Q: The target is a DUF192 domain-containing protein from Chitinophagaceae.

Target sequence: MNKLVITFCILLLSSVASAQPTEVQAKKLQGYFFSGSDAMLKDGPNCFVITKKQEFEKLFGKGRADTPNFSKEWMLVLLMPATKKDIQLEFNRISMKAGTFVEVYCDFNKLRGKMLTYETNPIAVCTIPRFEKVKTINFYEERKKGLELVTSVEVKH

Starting minibinder sequence: HLTEEEKANLYELYEIARRADQGDPAAERELDSIFNEVVRVTKALGLADHEILGGAQYVLSLIEELAPDEESDRLYRFMWARFRQAMAANN

Co-folded model of the target and the binder:
Amino acid sequence: MNKLVITFCILLLSSVASAQPTEVQAKKLQGYFFSGSDAMLKDGPNCFVITKKQEFEKLFGKGRADTPNFSKEWMLVLLMPATKKDIQLEFNRISMKAGTFVEVYCDFNKLRGKMLTYETNPIAVCTIPRFEKVKTINFYEERKKGLELVTSVEVKH
Amino acid sequence: HLTEEEKANLYELYEIARRADQGDPAAERELDSIFNEVVRVTKALGLADHEILGGAQYVLSLIEELAPDEESDRLYRFMWARFRQAMAANN
Repeated sequence: MNKLVITFCILLLSSVASAQPTEVQAKKLQGYFFSGSDAMLKDGPNCFVITKKQEFEKLFGKGRADTPNFSKEWMLVLLMPATKKDIQLEFNRISMKAGTFVEVYCDFNKLRGKMLTYETNPIAVCTIPRFEKVKTINFYEERKKGLELVTSVEVKH
Repeated sequence: HLTEEEKANLYELYEIARRADQGDPAAERELDSIFNEVVRVTKALGLADHEILGGAQYVLSLIEELAPDEESDRLYRFMWARFRQAMAANN
């Protein structure tokens, strides 16, 4: 086995055995509705990390009094394409590893039962503290078989 | 605490990634071969996908810390994207 493979695996395994993830405290928010273009959205789960006012405005519109202070916080957004399904999106847990990346565990599949009479974009929003050394935020979907990576978002400072 | 051998091996991997990022096809094949083998070995040891992904990002952050130059952030992102491709290919 290649020496580089061996070294990578040993270091990878040591992080799993020794690293304790640090829980990230999130403030869950209500009252946000998607006001952006449907062309911004993929089929299925969409995940955004908003670090700047301009990015916020693309999703929610200009001039909102509820705009986060992005010098202190980042906003995380779970979002679905327009649907009549009453889907409840949830942030289940948020943790940090190695001080450089954040893992977000999400539920995209909680239905409340009955179809709506109109389309909506299912959405969940929270803020987390800004972290100077964090480069990426990985969004995982919790499924019956385990965790599945939805997307890895590069953080722009 | 990285040993000197571990540091030397991580530097070697960084140089392979740098050449791959510059478009050297032999380096691209070598990098992808390394990442595919890491994925196969860690799955065989029974790690879940999120453990492999998180652990790999940890190792990539160590490489970036050891080679703090103007390209290191771009190469971190390049390697992370290639590692995710290896994960998908070994699904």

A: All structures and binding changes here are computed predictions, not experimental observations.

Q: The first variant changes Leu53 to Phe in the binder's third helix, where the leucine rests against target Tyr140 and Leu149. I only want substitutions predicted to improve binding. Does this qualify?

A: It doesn't; predicted binding goes down. Phenylalanine keeps the contact with Leu149 but loses Tyr140, so its rigid ring may fit this surface less well. The starting design remains the baseline.

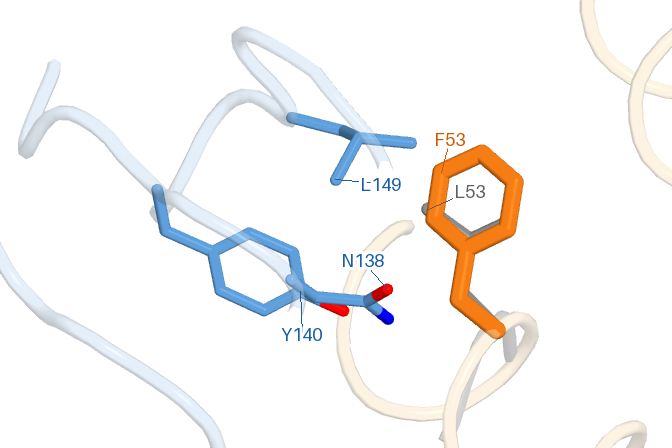
Binder Leu53 to Phe near target Asn138, Tyr140 and Leu149, with the old side chain gray, the new one orange and target residues blue. Only one of the repeated predictions is pictured each time, with dashes for its possible hydrogen bonds; a bond that most other predictions lack is treated as absent in the text.

Q: Binder Leu10, in the first helix, touches target Thr7 and Leu11, while binder Arg84, in the fourth, touches target Leu149 and Ser152. If the baseline acquires Leu10 to Phe and Arg84 to Leu, where would binding move?

A: Probably nowhere; the prediction is about flat, and neither is kept. Phe10 touches only Leu11, and Leu84 hardly reaches its predecessor's partners, suggesting that the lost contacts contribute little.

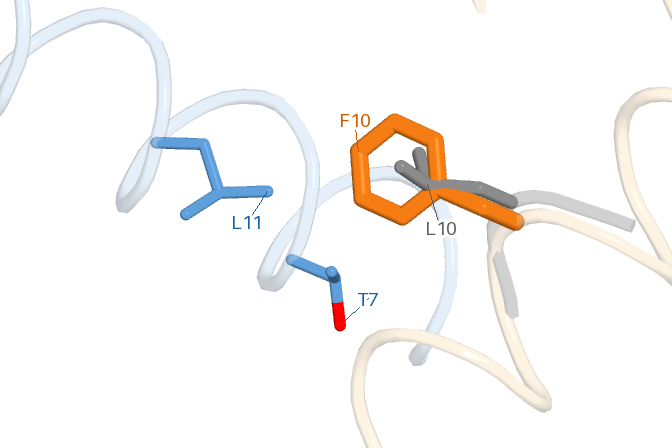
Binder Leu10 to Phe, with target Thr7 and Leu11.

Q: Gly54, in the binder's third helix, only grazes target Phe101, Glu103 and Tyr140. Would Gly54 to Ser be expected to raise or lower binding?

A: Raise it, most likely. Serine hydrogen-bonds to Lys97 and Glu103 on the target's strands. Its hydroxyl can both donate and accept hydrogen bonds, which probably suits these oppositely charged neighbors. Although binder Leu53 loses contact with target Tyr140, this variant becomes the baseline.

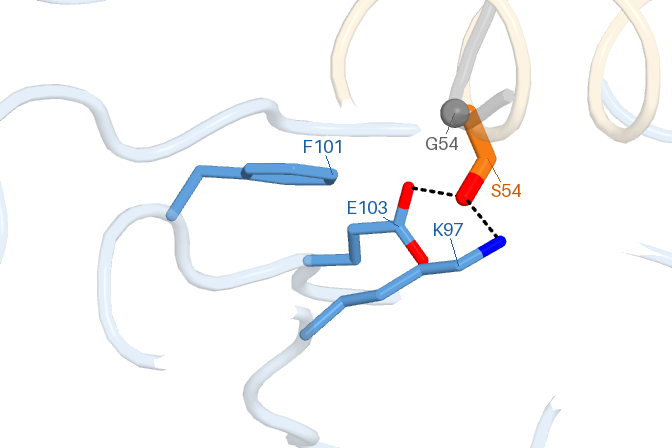
Binder Gly54 to Ser, with target Lys97, Phe101 and Glu103.

Q: Binder Ala56, on the same helix, sits against target Phe8. Does Ala56 to Gly make the binder stickier in the model?

A: Yes, it is predicted to be stickier, and Gly56 joins the baseline. Glycine scarcely touches target Phe8 and Leu12, so new contacts don't explain the gain. Glycine usually destabilizes a helix, but removing the methyl group here may give the target's helix room to settle.

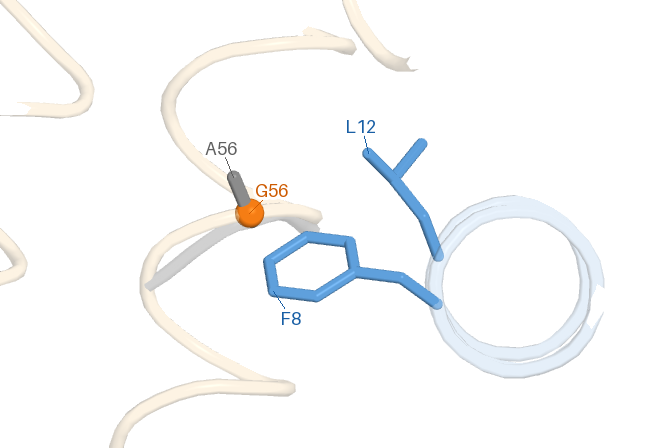
Binder Ala56 to Gly, with target Phe8 and Leu12.

Q: Binder Glu5, in the first helix, has no lasting target contact, and binder Leu60, in the third, leans on target Phe8. Which direction does predicted binding move with Glu5 to Asp plus Leu60 to Tyr?

A: Sharply downward, so both are dropped. Asp5 stays clear of the target and Tyr60 still meets Phe8. Elsewhere, the hydrogen bond to target Thr136 passes from binder Gln57 to binder Tyr76. A bulky ring could be shifting the fit, but the two substitutions can't be separated.

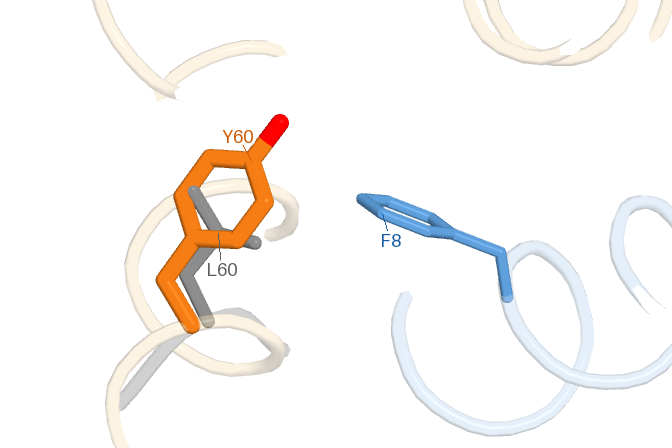
Binder Leu60 to Tyr, with target Phe8.

Q: In the binder's third helix, Ser54 bonds to target Lys97 and Glu103, while Ile63 has no steady target partner. Does Ser54 to Gly with Ile63 to Thr qualify as a predicted improvement?

A: It doesn't; computed binding falls steeply, and the baseline stands. Glycine gives up both hydrogen bonds, a likely cost given the earlier result here. Thr63 gains no target contact, and its polar side chain may also disturb the binder's own packing.

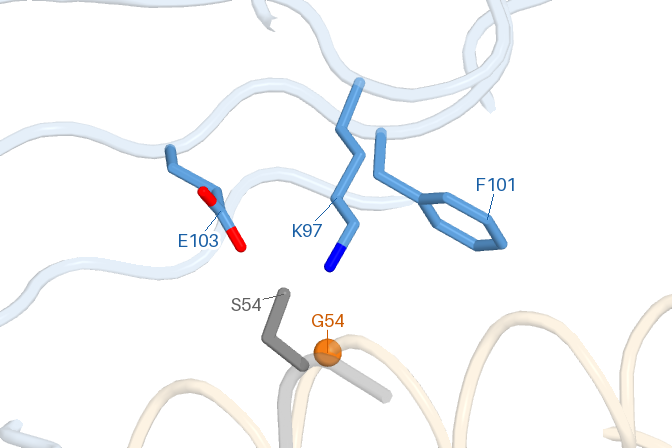
Binder Ser54 to Gly, with target Lys97, Phe101 and Glu103.

Q: Phe83, in the binder's fourth helix, contacts target Phe8. Supposing the baseline takes on Phe83 to Tyr, which way would binding go?

A: It is predicted to stay about level, so Phe83 remains. Tyrosine preserves the aromatic contact with Phe8, and its hydroxyl seems to be tolerated without adding anything.

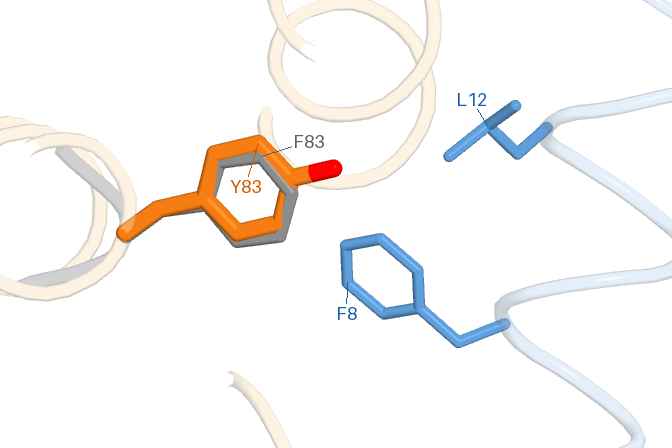
Binder Phe83 to Tyr, with target Phe8 and Leu12.

Q: Binder Gly56 just brushes target Phe8 and Leu12. Relative to the baseline, is Gly56 to Gln expected to raise or lower binding?

A: Lower it, by a wide margin, so glycine stays. Glutamine does pack against Phe8, but hydrogen bonds from binder Gln57 to target Thr136 and from binder Trp80 to target Ser152 disappear. With glycine ahead of both alanine and glutamine, the likely reading is that there is little room here.

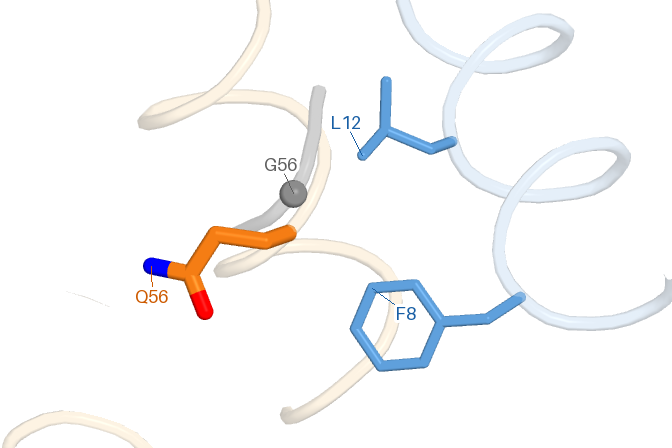
Binder Gly56 to Gln, with target Phe8 and Leu12.

Q: Binder Gln22, in the first helix, makes no regular target contact. Binder Arg77, in the fourth, forms a salt bridge with target Glu154. Do Gln22 to Arg and Arg77 to Tyr together make a stickier binder?

A: Yes, stickier by prediction, and both enter the baseline. Tyr77 hydrogen-bonds to the backbone of target Lys135 and lies against Lys135, Thr136 and Glu154. Binder Ser61 also gains a hydrogen bond to target Thr100, while Arg22 remains off the interface. The ring's broader contact plausibly outweighs the salt bridge, though neither substitution is assessed alone.

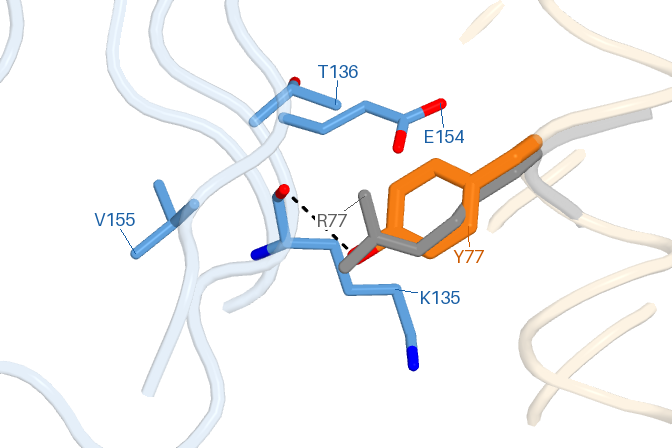
Binder Arg77 to Tyr, with target Lys135, Thr136, Glu154 and Val155.

Q: On the binder's third helix, Tyr58 touches target Ser15, Lys97 and Ala98, and Ser61 has that bond to target Thr100. Where does computed binding head with Tyr58 to His and Ser61 to Tyr?

A: Downward, and neither is carried forward. His58 hydrogen-bonds to Ser15 and touches target Phe101, but leaves Lys97 and Ala98. Tyr61 rests on Ala98 and Thr100 without serine's hydrogen bond. Either the smaller ring at 58 or the added bulk at 61 could be responsible.

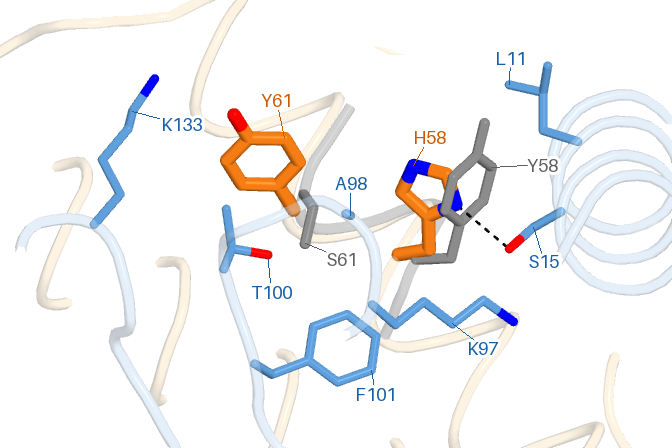
Binder Tyr58 to His and Ser61 to Tyr, with target Leu11, Ser15, Lys97, Ala98, Thr100, Phe101 and Lys133.

Q: Binder Glu6, in the first helix, touches target Thr7, and binder His50, in the third, lies against target Tyr140 and Leu147. Does Glu6 to Leu with His50 to Gln count as a predicted gain?

A: It doesn't; predicted binding drops heavily, and the pair is discarded. Leu6 still touches Thr7. Gln50 keeps histidine's partners and adds a hydrogen bond to target Tyr105, while binder Ser61 loses its bond to target Thr100. Losing histidine's ring may matter, but Leu6 could share the blame.

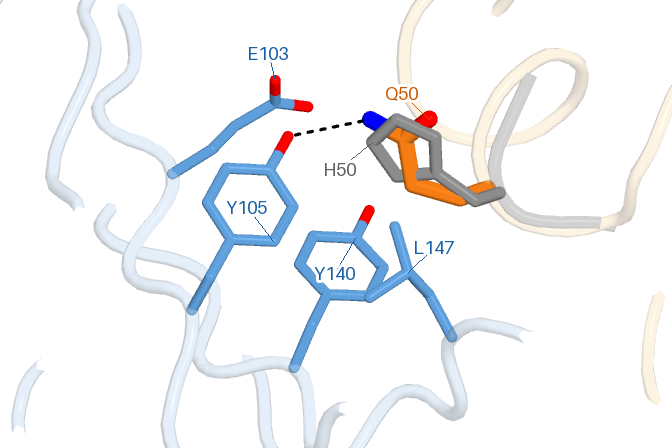
Binder His50 to Gln, with target Glu103, Tyr105, Tyr140 and Leu147.

Q: Imagine the baseline acquiring only His50 to Asn, at that same binder position beside target Tyr140 and Leu147. Which direction would binding move?

A: Far downward, the model predicts, so His50 stays. Asparagine reaches both residues, so the contacts alone explain little. Since both amides appear in much poorer variants, histidine's aromatic ring probably suits this aromatic and greasy patch better.

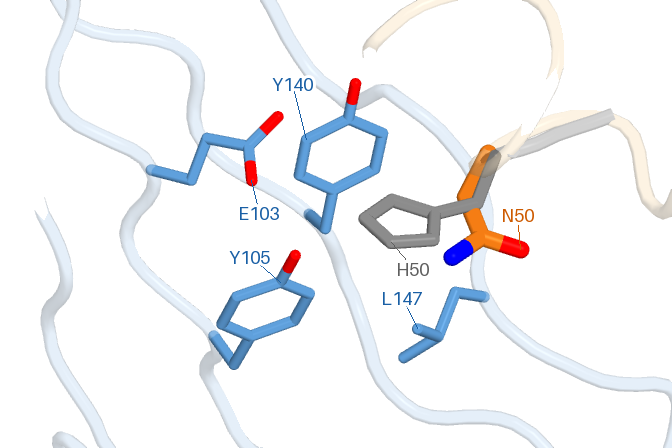
Binder His50 to Asn, with target Glu103, Tyr105, Tyr140 and Leu147.

Q: Leu2, in the binder's opening loop, contacts target Leu11. Should Leu2 to Val raise or lower predicted binding?

A: Neither; it would likely be little changed, and the baseline keeps leucine. The shorter valine hardly reaches Leu11, which suggests this peripheral contact carries little weight.

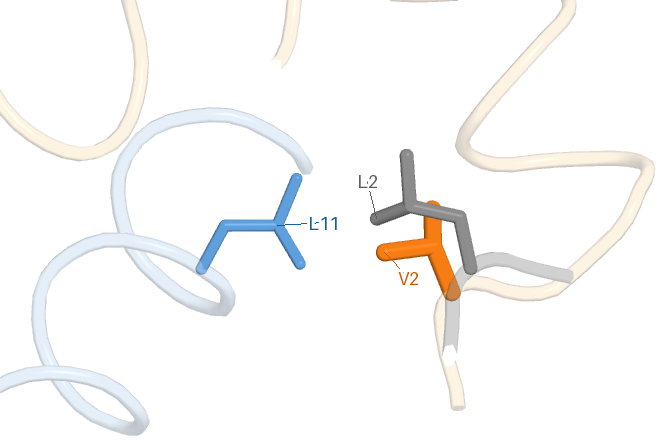
Binder Leu2 to Val, with target Leu11.

Q: Back at binder Ser54, with its hydrogen bonds to target Lys97 and Glu103, does Ser54 to Ala make the modelled binder stickier?

A: No, it is predicted to be much less sticky, so serine stays. Alanine touches target Phe101 but makes neither bond, and the bond from binder Ser61 to target Thr100 also goes. Alanine is serine without the hydroxyl, so that group is very likely what this position needs.

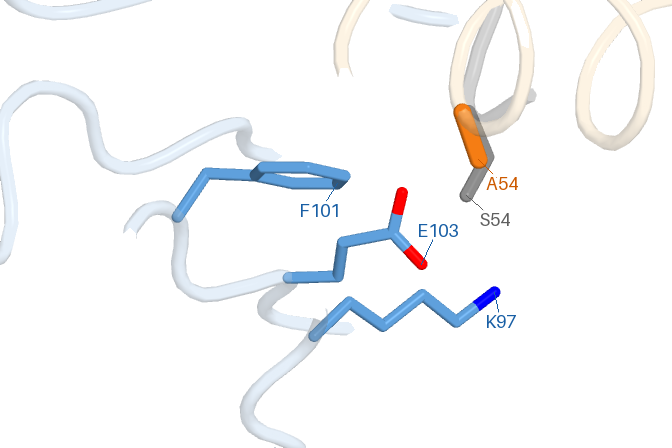
Binder Ser54 to Ala, with target Lys97, Phe101 and Glu103.

Q: Gln57, in the binder's third helix, rests on target Phe101 and hydrogen-bonds to target Thr136 and Asn138. Which way does predicted binding move with Gln57 to Asn?

A: Steeply downward, and Gln57 is retained. Asparagine holds on to Phe101 and Thr136 but loses Asn138. It offers the same amide on a side chain one carbon shorter, probably too short to bridge both partners.

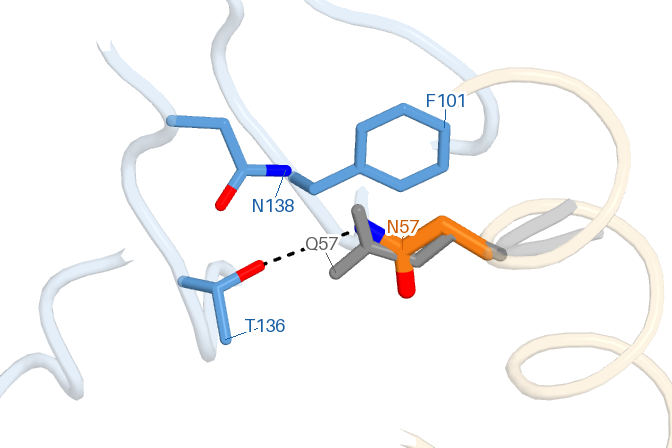
Binder Gln57 to Asn, with target Phe101, Thr136 and Asn138.

Q: Binder Leu10 touches target Thr7 and Leu11, and binder Glu37, in the second helix, touches target Val5. Does Leu10 to Ala with Glu37 to Ser qualify as a computed improvement?

A: It doesn't; predicted binding is about flat, so the baseline is unchanged. Ala10 loses steady contact with the target, while Ser37 still meets Val5. Both larger and smaller residues at position 10 now appear in neutral pairs, so it seems permissive.

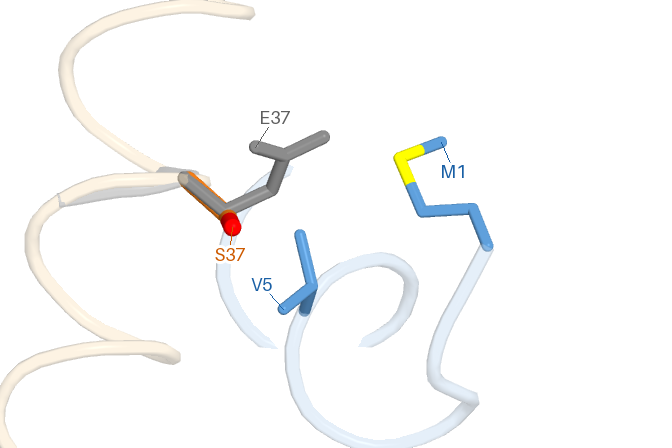
Binder Glu37 to Ser, with target Met1 and Val5.

Q: Ile52, in the binder's third helix, makes only glancing contact with target Leu12. If the baseline picks up Ile52 to Leu, where would binding go?

A: A long way down in the prediction, so Ile52 stays. Leucine makes fuller contact with Leu12, but binder Leu45 loses target Leu13, and binder Gln57 loses its bond to target Thr136. The different branching may nudge neighboring helices out of position.

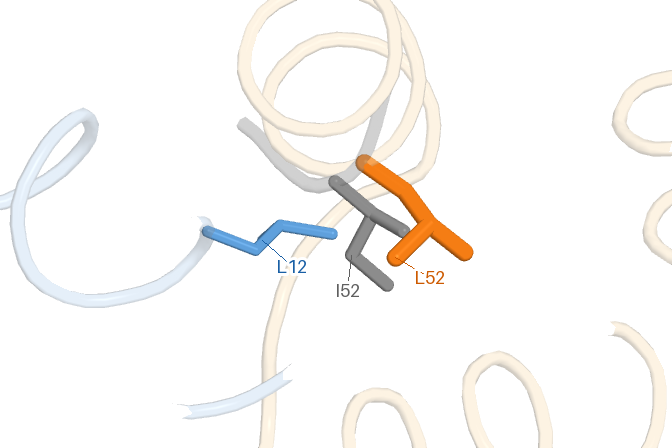
Binder Ile52 to Leu, with target Leu12.

Q: Binder Glu6 touches target Thr7, and binder Ala48, in the loop before the third helix, has no consistent target contact. Would Glu6 to Arg with Ala48 to Ser be expected to raise or lower binding?

A: Raise it, most likely, and both are kept. Arg6 still touches Thr7, and Ser48 has no steady target partner, but nearby binder His50 gains a hydrogen bond to target Glu103. Serine might help position the start of that helix, though the contacts don't reveal which substitution matters.

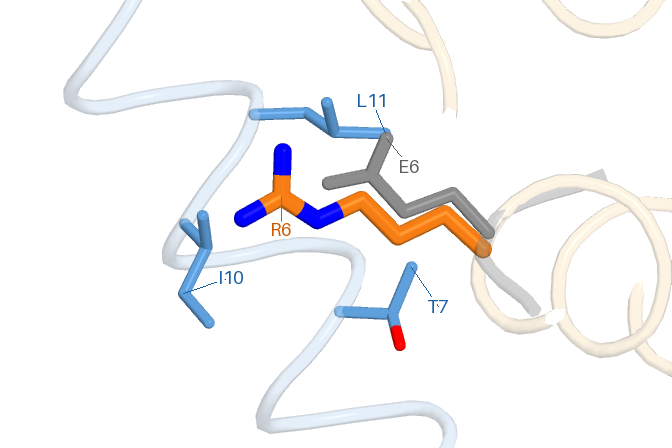
Binder Glu6 to Arg, with target Thr7, Ile10 and Leu11.

Q: Which design comes out best overall?

A: That last variant, which carries Glu6 to Arg, Gln22 to Arg, Ala48 to Ser, Gly54 to Ser, Ala56 to Gly and Arg77 to Tyr. It is predicted to bind far better than the start, and its modelled interface is a confident one.

Final sequence: HLTEERKANLYELYEIARRADRGDPAAERELDSIFNEVVRVTKALGLSDHEILSGGQYVLSLIEELAPDEESDRLYYFMWARFRQAMAANN

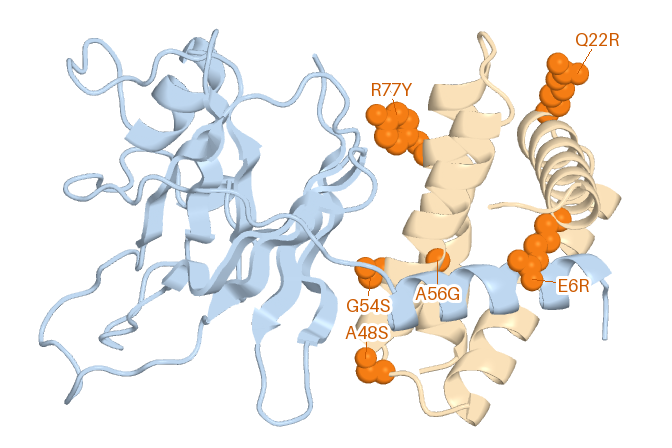
The whole final complex, with the target pale blue, the binder pale orange and side chains that differ from the start as orange spheres.

Q: What does this target want from a binder?

A: The predictions favor a close hydrophobic fit around the target's N-terminal helix. Binder Leu13, Phe35, Val38, Val59, Leu60 and Phe83 surround target Phe8, though most of these are never varied. Beside them, glycine is preferred at binder position 56 and isoleucine at 52.

Against the target's strands, the predictions favor precisely placed side chains: histidine at binder position 50, leucine over phenylalanine at 53, serine's hydroxyl at 54 for target Lys97 and Glu103, and glutamine's reach at 57 for target Thr136 and Asn138. Tyrosine at 77 and the pairing of Tyr58 with Ser61 also look useful, although that evidence comes from double substitutions. Binder positions 2, 10, 37 and 84 appear more forgiving, and 83 accepts phenylalanine or tyrosine.

The predictions argue against adding bulk at 56 and possibly 60, replacing the ring at 50 with an amide, removing the hydroxyl at 54 or shortening the side chain at 57. Even a new contact can be a poor trade if it disturbs the hydrogen bonds to the target's strands.